# Tuning a minibinder against a hydroxylase domain

The starting design, a 63-residue minibinder, lays its β-strands across a mostly helical patch of an aspartyl/asparaginyl/proline hydroxylase domain-containing protein from unclassified Verrucomicrobiota. All structures and binding outcomes here are computed, not measured.

Target sequence: MSFLNSNAFTFLYPLEDYWKEIRAEYDAMASSSVKWQEPIHNGKWDVIGFRFLDQDLPENKLRAPITSAICDSIPGIHTYGFSIMKPGCEIHPHVGYSNKVLRGHLGLYSNPHSALKVGEDIRGWKEGEVFVFDDTTLHSAWNRGETTRVILLFDFDKS

Starting binder: MSVKVKVGDATIKVTVEDSDPDSDDENNKYRLKDGKLIVYLAYTVDGIVYKIEVVLPLRKRDV

Predicted starting complex, target first:
């Protein structure tokens, strides 16, 4: 299976325990989102970054203490932030940079017309649920619904 | 100066210092104690050091 759940990674359990508090932190800072710079989407993909490739963004982290605390307790955490797909968003097929990391998603806002494809497997997001996948497998995502899809995205070491 | 706030079951303590932020990224200390995840964060923004302690009681899992 291309997707794993949090049961394989017990250190991710606090994300599911506190997902409502994490979503409330997103709600309070949603206007601070910026368009993702890589040209792998149709212009409708925004982010709020807290840590990117081992570099903290402290102004944002200060505004999201529960999100930051949980993510900074993840062993080998490299990158995390809110990933925001506006209605009509298309993220084109691509692969991640390193086979030494895994990517996790925590659902915060979802709809039945949004999905992630990893290899041959397709799934949506459930609010409060974490799953993990290896982003070096070809993957793409879309939001063909009428509401914004928001997740917490995080990259951490395989081991 | 410090402030302590509860958010759900979480407790957040923020201490503000403006005198001597020693270093940059020695933050990210955490420990598990008495069924709680305790995380210590430190940030410098505009020359002000924010020290944040977040206490997160962990939920029991059916595993």
């Amino acid at each position: 299976m291309s997707f794993l759940n949090s049961n394989a990674f017990t250190f991710l359990y606090p994300l599911e325990d506190y997902w409502k508090e994490i979503r409330a932190e997103y709600d309070a800072m949603a206007s601070s989102s910026v368009k993702w710079q890589e040209p792998i989407h149709n212009g409708k993909w925004d982010v709020i970054g807290f840590r990117f490739l081992d570099q903290d963004l402290p102004e944002n982290k200060l505004r999201a203490p529960i999100t930051s605390a949980i993510c900074d307790s993840i062993p080998g955490i490299h990158t995390y932030g809110f990933s925001i797909m506006k209605p009509g968003c298309e993220i084109h097929p691509h692969v991640g940079y390193s086979n030494k990391v895994l990517r996790g998603h925590l659902g915060l806002y979802s709809n039945p017309h949004s999905a992630l494809k990893v290899g041959e497997d397709i799934r949506g997001w459930k609010e409060g649920e974490v799953f993990v996948f290896d982003d070096t497998t070809l993957h793409s995502a879309w939001n063909r619904g009428e509401t914004t899809r928001v997740i917490l995205l995080f990259d951490f070491d395989k081991s | 100066m410090s402030v302590k706030v509860k958010v759900g079951d979480a407790t957040i303590k923020v201490t503000v210092e403006d005198s001597d932020p020693d270093s940059d990224d020695e933050n990210n200390k955490y420990r598990l104690k008495d069924g709680k995840l305790i995380v210590y964060l430190a940030y410098t923004v505009d020359g002000i050091v924010y020290k944040i302690e977040v206490v997160l009681p962990l939920r029991k899992r059916d595993v």

The binder's fourth and fifth strands supply most of the packing, covering the target from Pro58 to Ser73. A loop after them reaches target Tyr13, Pro14 and Asp17. Each round mutates the parent sequence, meaning the best design so far, and is compared with it.

## Round 1

Does Gly8Arg + Asn27Arg + Tyr43Asp + Val45Ile gain or lose affinity? It is predicted to lose a great deal.

Binder Tyr43, on the fourth strand, rests against target Pro58, Lys61 and Leu62. The short, charged aspartate keeps only Pro58, and Ile45 makes no steady contact. Arg8 gains a salt bridge to target Glu21, but uncovering the largely nonpolar patch may cost more.

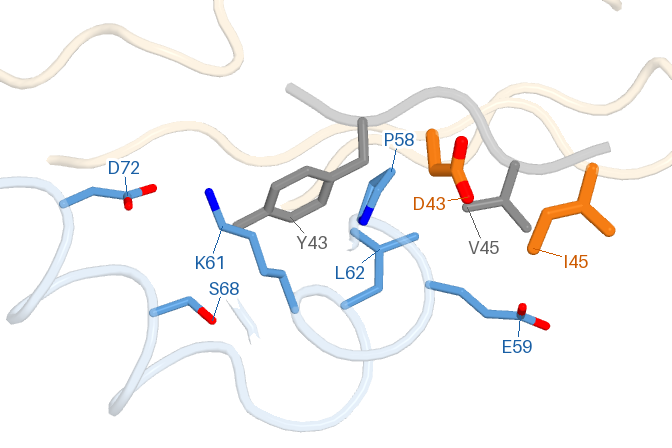
Tyr43Asp and Val45Ile near target Pro58, Glu59, Lys61 and Leu62, with old side chains gray, new ones orange and target residues blue. Here and below, any dashes link polar atoms that lie close in one sampled model; a bond that most other predictions lack is treated as absent in the text.

## Round 2

Can we order Tyr43Phe without worrying about losing binding? Yes, predicted binding improves, and this becomes the parent sequence.

Phenylalanine keeps the contacts with target Pro58, Lys61 and Leu62. Only the hydroxyl is gone, which suggests that the ring does the useful work and that a polar tip is unwelcome here.

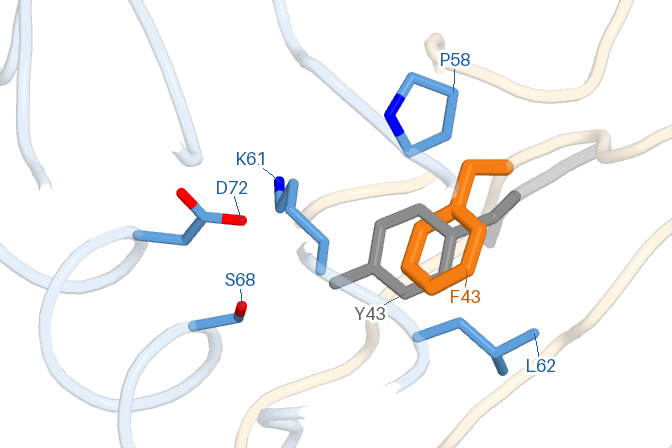
Tyr43Phe near target Pro58, Lys61 and Leu62.

## Round 3

Does Ile12Met sacrifice binding strength? No, predicted strength is preserved, and the parent sequence stays.

On the binder's second strand, Ile12 touches target Pro65 and Ile66. Methionine keeps only Pro65, which binder Leu41 now also reaches. The hydrophobic contacts seem to be redistributed without net benefit.

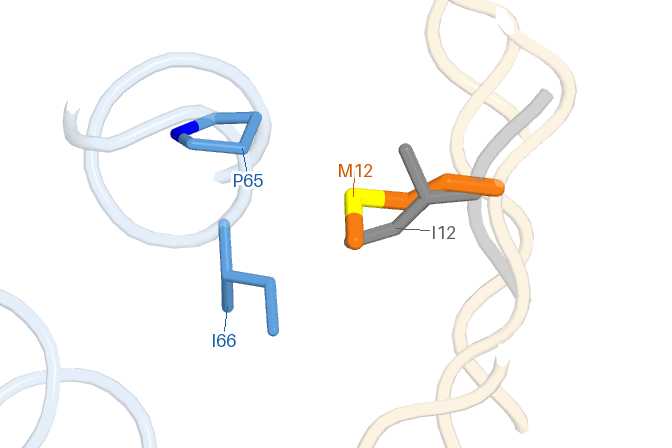
Ile12Met beside target Pro65 and Ile66.

## Round 4

Does Val7Ser + Asn28Thr + Leu32Tyr damage the interface? No, it is predicted to benefit binding, and all three mutations carry forward.

In a binder loop, Asn28 only grazes target Asp56, Lys61 and Asp72, whereas Thr28 settles against Asp72 and hydrogen-bonds to it. Ser7 retains valine's contact with target Ile66, and Tyr32 brushes target Phe11 and Ser73. Pairing a hydroxyl with a carboxylate plausibly helps, though no mutation is tested alone.

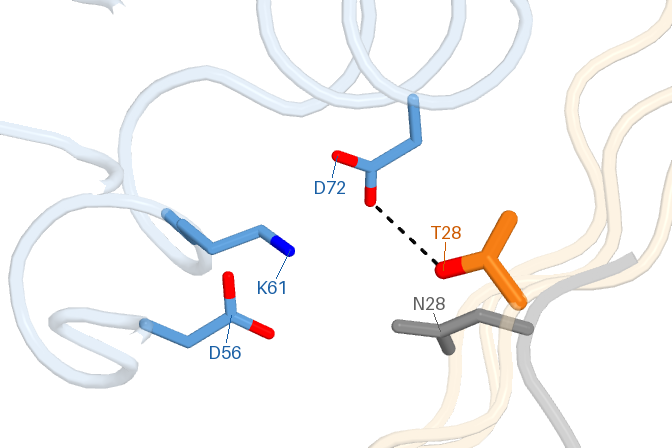
Asn28Thr with target Asp56, Lys61 and Asp72.

## Round 5

Is Leu41Phe + Arg59Glu + Arg61Met likely to make the binder stickier? No, it is predicted to be far less sticky.

Binder Arg61 forms a salt bridge with target Asp17 and a hydrogen bond to the backbone of target Tyr13. Methionine still lies against Tyr13 but supplies neither bond. Glu59 keeps its backbone hydrogen bond while putting negative charge beside Asp17, and Phe41 loses target Asp72. The loop's poorer charge match is a likely contributor.

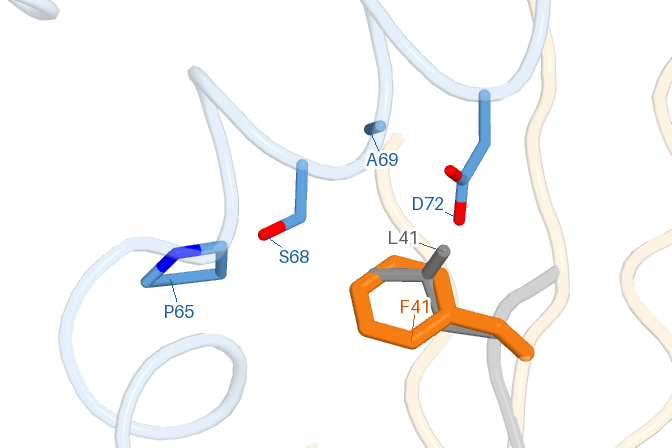
Leu41Phe near target Pro65, Ser68, Ala69 and Asp72.

## Round 6

Does Ala10Phe + Thr28Tyr + Thr44Trp hold the target more tightly? Seemingly not; its predicted grip loosens sharply.

Binder Tyr28 gives up threonine's hydrogen bond and packing with target Asp72. Phe10 extends alanine's contact with target Tyr18 to Glu21 and Ile66, while Trp44, like threonine, only skims target Pro58. The lost bond, crowding at position 10, or both could be responsible.

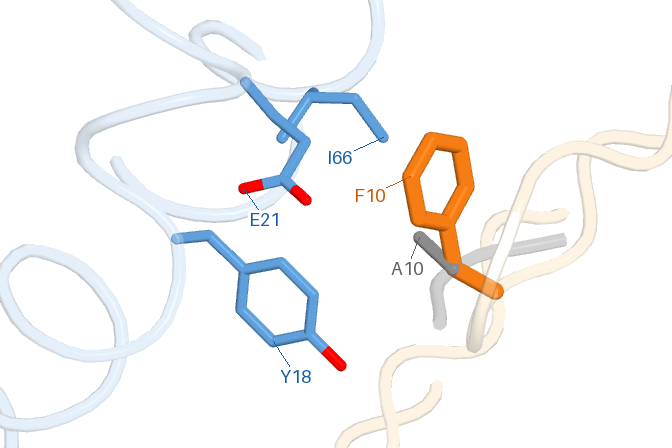
Ala10Phe among target Tyr18, Glu21 and Ile66.

## Round 7

Does Val54Tyr gain or lose affinity? It is predicted to lose heavily.

Binder Val54 points from the fifth strand onto target Ala69. With tyrosine there, the complex cannot be modelled with confidence. The sheet probably sits too close to the helix to admit a large ring.

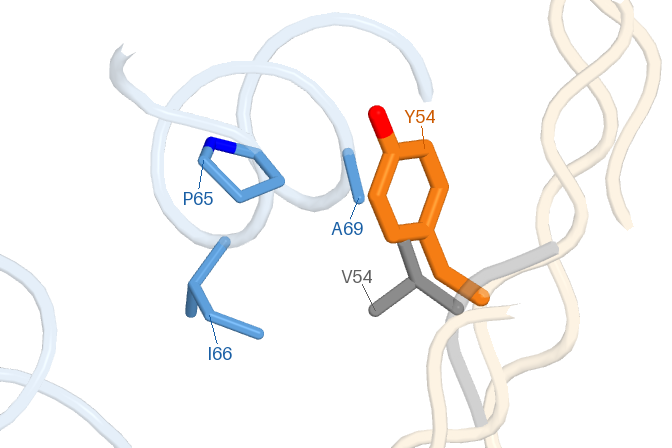
Val54Tyr by target Pro65, Ile66 and Ala69.

## Round 8

Can we order Thr44Val + Leu56Val + Arg61Leu and expect to keep binding? No, predicted binding drops steeply.

Binder Leu56 spans target Tyr18, Ile66 and Ile70, but the shorter valine reaches only Tyr18. Leu61 touches target Thr10 instead of bonding to Tyr13 and Asp17, and binder Leu37 and Leu58 both leave target Pro14. A new salt bridge from binder Lys60 to target Glu16 apparently cannot compensate.

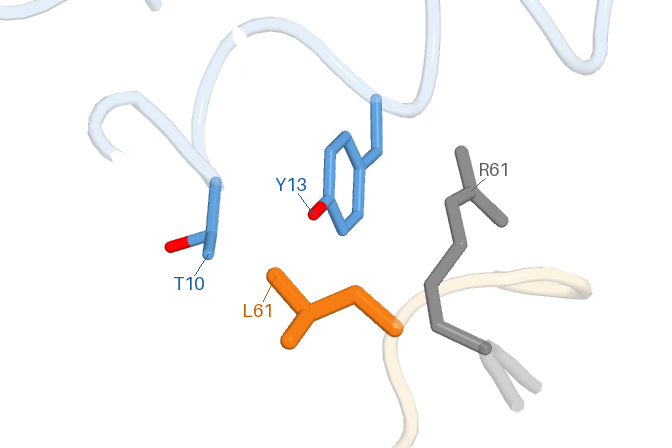
Arg61Leu near target Thr10 and Tyr13, with the old binder laid onto the new pose.

## Round 9

Does Val5Tyr + Asp9Lys + Leu41Met + Asp46Lys sacrifice binding strength? No, predicted strength improves, and all four mutations join the parent sequence.

On the binder's fourth strand, flexible Met41 keeps target Ser68 and Ala69 and trades Asp72 for nonpolar Pro65. Lys46 removes a negative charge near target Glu59, and Lys9 does the same near Glu21, though both touch only lightly. Tyr5 grazes Pro65, and binder Ala10 gains target Ile66. Better packing and less repulsion may share the credit.

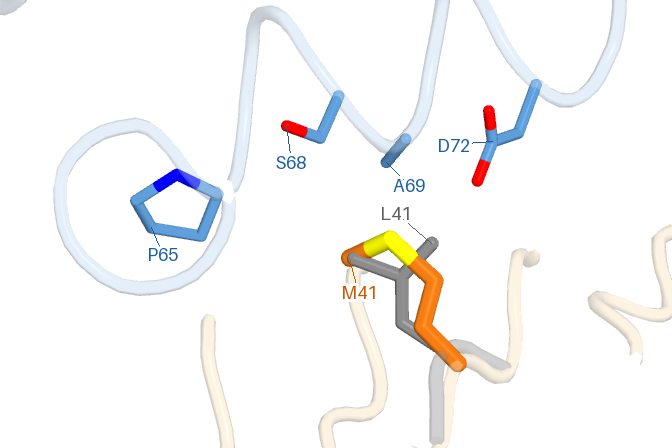
Leu41Met over target Pro65, Ser68, Ala69 and Asp72.

## Round 10

Does Ile12Arg + Thr28Ile + Phe43Arg + Val45Arg damage the interface? Yes, predicted binding suffers severely.

No reliable binding arrangement emerges, so the new contacts are unknown. Arginines replace three hydrophobic binder residues that cover target Pro58, Leu62, Pro65 and Ile66, where charge is probably costly to bury. Ile28 also lacks the hydroxyl that bonds to target Asp72.

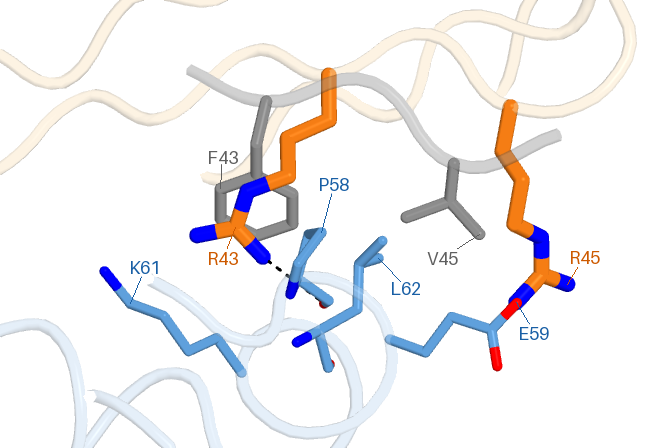
Phe43Arg and Val45Arg near target Pro58, Glu59, Lys61 and Leu62.

## Round 11

Is Ala10Ile + Tyr30Ala + Val39Phe + Arg61Asp likely to make the binder stickier? No, the prediction is much less sticky.

Binder Asp61 loses arginine's bonds to target Tyr13 and Asp17, and binder Arg59 loses its backbone bond to Asp17. Phe39 spreads from target Ala69 to Ser68 and Asp72, Ile10 adds target Tyr18 and Glu21, and Ala30 still meets target Ser73. The wider packing seems a poor exchange for the loop's polar bonds.

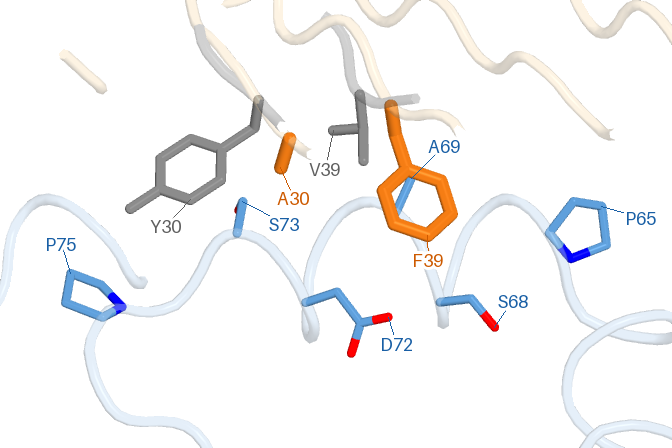
Val39Phe and Tyr30Ala near target Ser68, Ala69, Asp72 and Ser73.

## Round 12

Does Val54Arg hold the target more tightly? Seemingly not; its modelled grip is far weaker.

Binder Val54 sits against target Pro65 and Ala69, which offer neither a countercharge nor, apparently, much room. As with tyrosine, the complex has no dependable predicted arrangement, consistent with a size limit here.

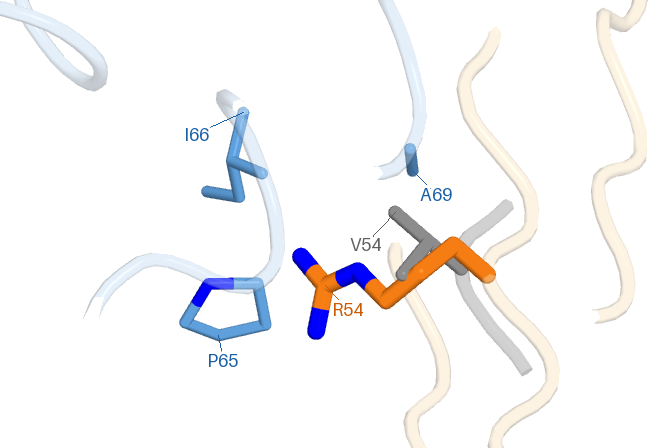
Val54Arg by target Pro65, Ile66 and Ala69.

## Round 13

Does Arg59Lys gain or lose affinity? Neither; predicted affinity is conserved, and the parent sequence keeps arginine.

This binder loop position hydrogen-bonds to target Asp17 through its backbone. Lysine preserves that bond and the positive charge, and also leans on Asp17, so arginine's particular headgroup appears dispensable.

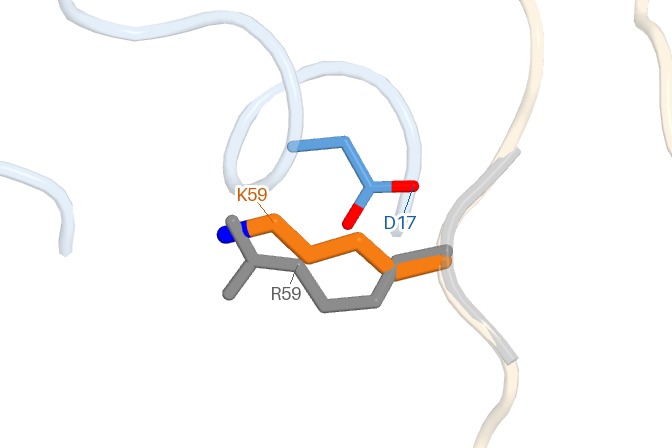
Arg59Lys beside target Asp17.

## Round 14

Can we order Ser7Thr + Val54Ile + Pro57Trp + Leu58Met without risking binding? No, a large drop is predicted.

Binder Ile54 still meets target Pro65 and Ala69, Trp57 keeps the backbone bond to target Tyr18, and Met58 stays on target Pro14. Thr7 firms up contact with target Ile66, while binder Ile12 loses Pro65. These small shifts do not explain so large a loss.

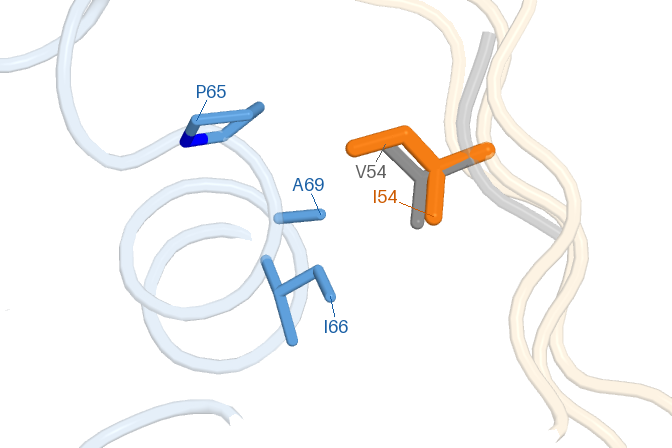
Val54Ile against target Pro65, Ile66 and Ala69.

## Round 15

Does Ser7Lys + Tyr30Thr + Leu56Phe + Pro57Phe sacrifice binding strength? Yes, predicted strength falls.

Binder Phe56 adds target Ile66 and Ala69 to leucine's contacts, Lys7 forms a salt bridge with target Glu25, and Phe57 keeps the backbone bond to target Tyr18. However, Thr30 only grazes target Ser73, binder Ala10 leaves Ile66, and binder Ile12 and Met41 leave target Pro65. Added bulk may be nudging the sheet off the helix.

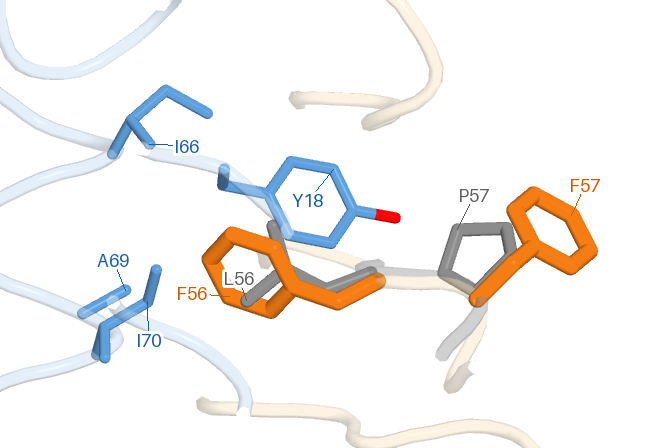
Leu56Phe and Pro57Phe near target Tyr18, Ile66, Ala69 and Ile70.

## Round 16

Does Asp25Ser + Val45Ile + Asp62Asn damage the interface? No, binding is expected to hold, and the parent sequence stays.

Binder loop positions 25 and 62 make no steady target contact before or after, which may be why removing their charges matters little. Ile45 covers target Pro58 and Glu59 just as valine does.

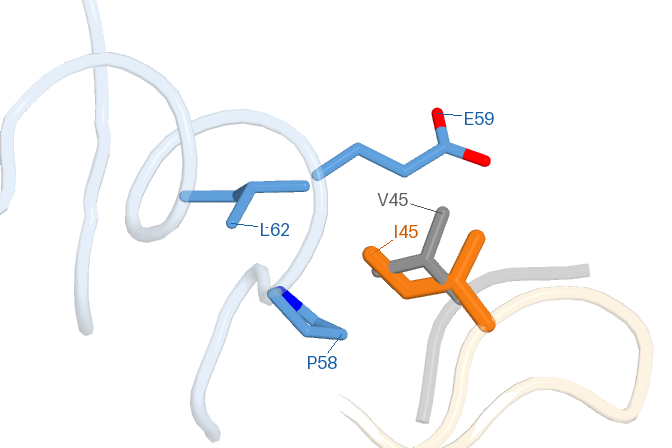
Val45Ile near target Pro58, Glu59 and Leu62.

## Round 17

Is Val45Ile alone likely to make the binder stickier? No, predicted binding is about the same, so valine remains.

Either branched side chain rests on target Pro58 and Glu59. This tolerance suggests that the other mutations drive the loss in round 1, although the parent sequence differs there.

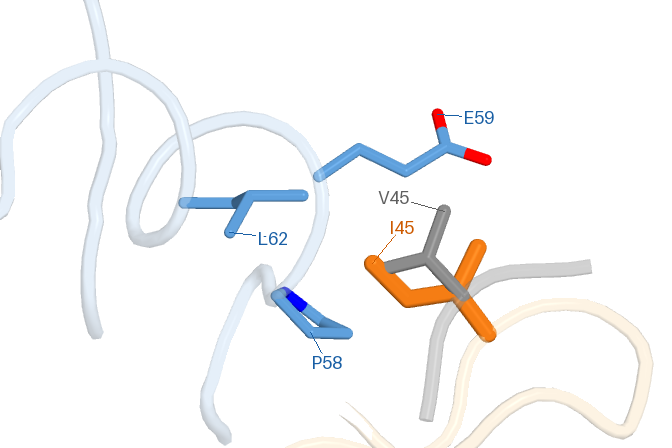
Val45Ile alone, with target Pro58, Glu59 and Leu62.

## Round 18

Does Ala42Ile hold the target more tightly? Seemingly not; its predicted grip stays similar, and the mutation is set aside.

Neither residue makes steady target contact. Side chains alternate faces along a strand, so binder position 42 probably points away while its neighbors Met41 and Phe43 meet the target.

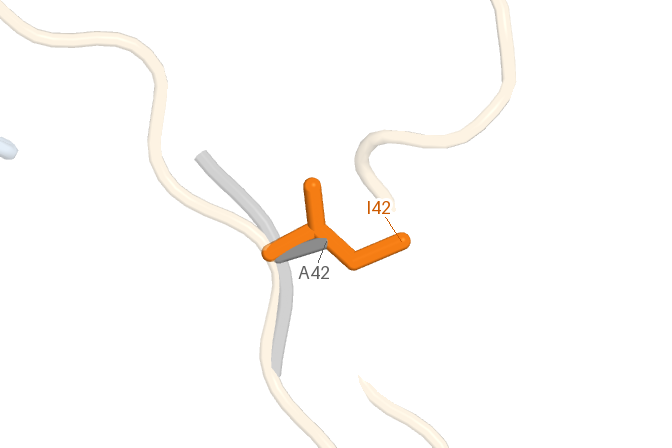
Ala42Ile, with no target residue close enough to draw.

## Round 19

Does Tyr5Arg + Lys9Val + Ala10Ile + Arg61Gln gain or lose affinity? It is predicted to lose a large amount.

Neutral Gln61 only brushes target Tyr13, giving up arginine's hydrogen bond there and its salt bridge to target Asp17. Binder Leu58 leaves target Pro14, and Arg5 and Val9 make no steady contact. Ile10 again adds target Tyr18 and Glu21, but binder Ile12 loses target Pro65. A loosened loop and crowding are both plausible causes.

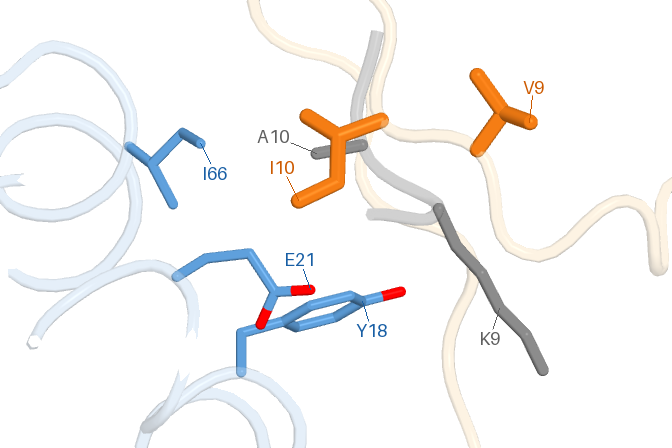
Ala10Ile and Lys9Val near target Tyr18, Glu21 and Ile66.

## The best design

The best design comes from round 9 and combines Val5Tyr + Val7Ser + Asp9Lys + Asn28Thr + Leu32Tyr + Leu41Met + Tyr43Phe + Asp46Lys. It is predicted to bind far better than the start, with a confidently modelled interface.

Final binder: MSVKYKSGKATIKVTVEDSDPDSDDENTKYRYKDGKLIVYMAFTVKGIVYKIEVVLPLRKRDV

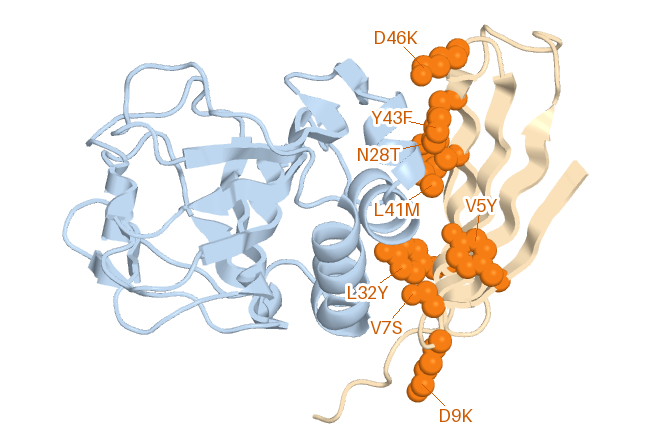
The whole final complex, with the target pale blue, the binder pale orange and side chains that differ from the start as orange spheres.

## What this target wants

The predictions favor a close-fitting hydrophobic sheet. Binder Phe43 covers target Pro58, Lys61 and Leu62, supported by Tyr50 and by valine or isoleucine at 45. Binder Ile12 (or methionine), Val39, Met41, Val54 and Leu56 cover target Pro65, Ile66, Ala69 and Ile70. Keep position 54 small and nonpolar, since tyrosine and arginine each cause a large predicted loss alone.

Around this core, the predictions favor partners for the target's acids: binder Thr28 for Asp72, Arg61 for Asp17, arginine or lysine at 59, and lysine over aspartate at 9 and 46. Preserve the backbone hydrogen bonds from binder positions 57 and 59 to target Tyr18 and Asp17.

Avoid replacing binder Arg61 or Thr28, enlarging Ala10, or putting charge at 43. Each accompanies large predicted losses, though always alongside other mutations, so their individual costs remain uncertain.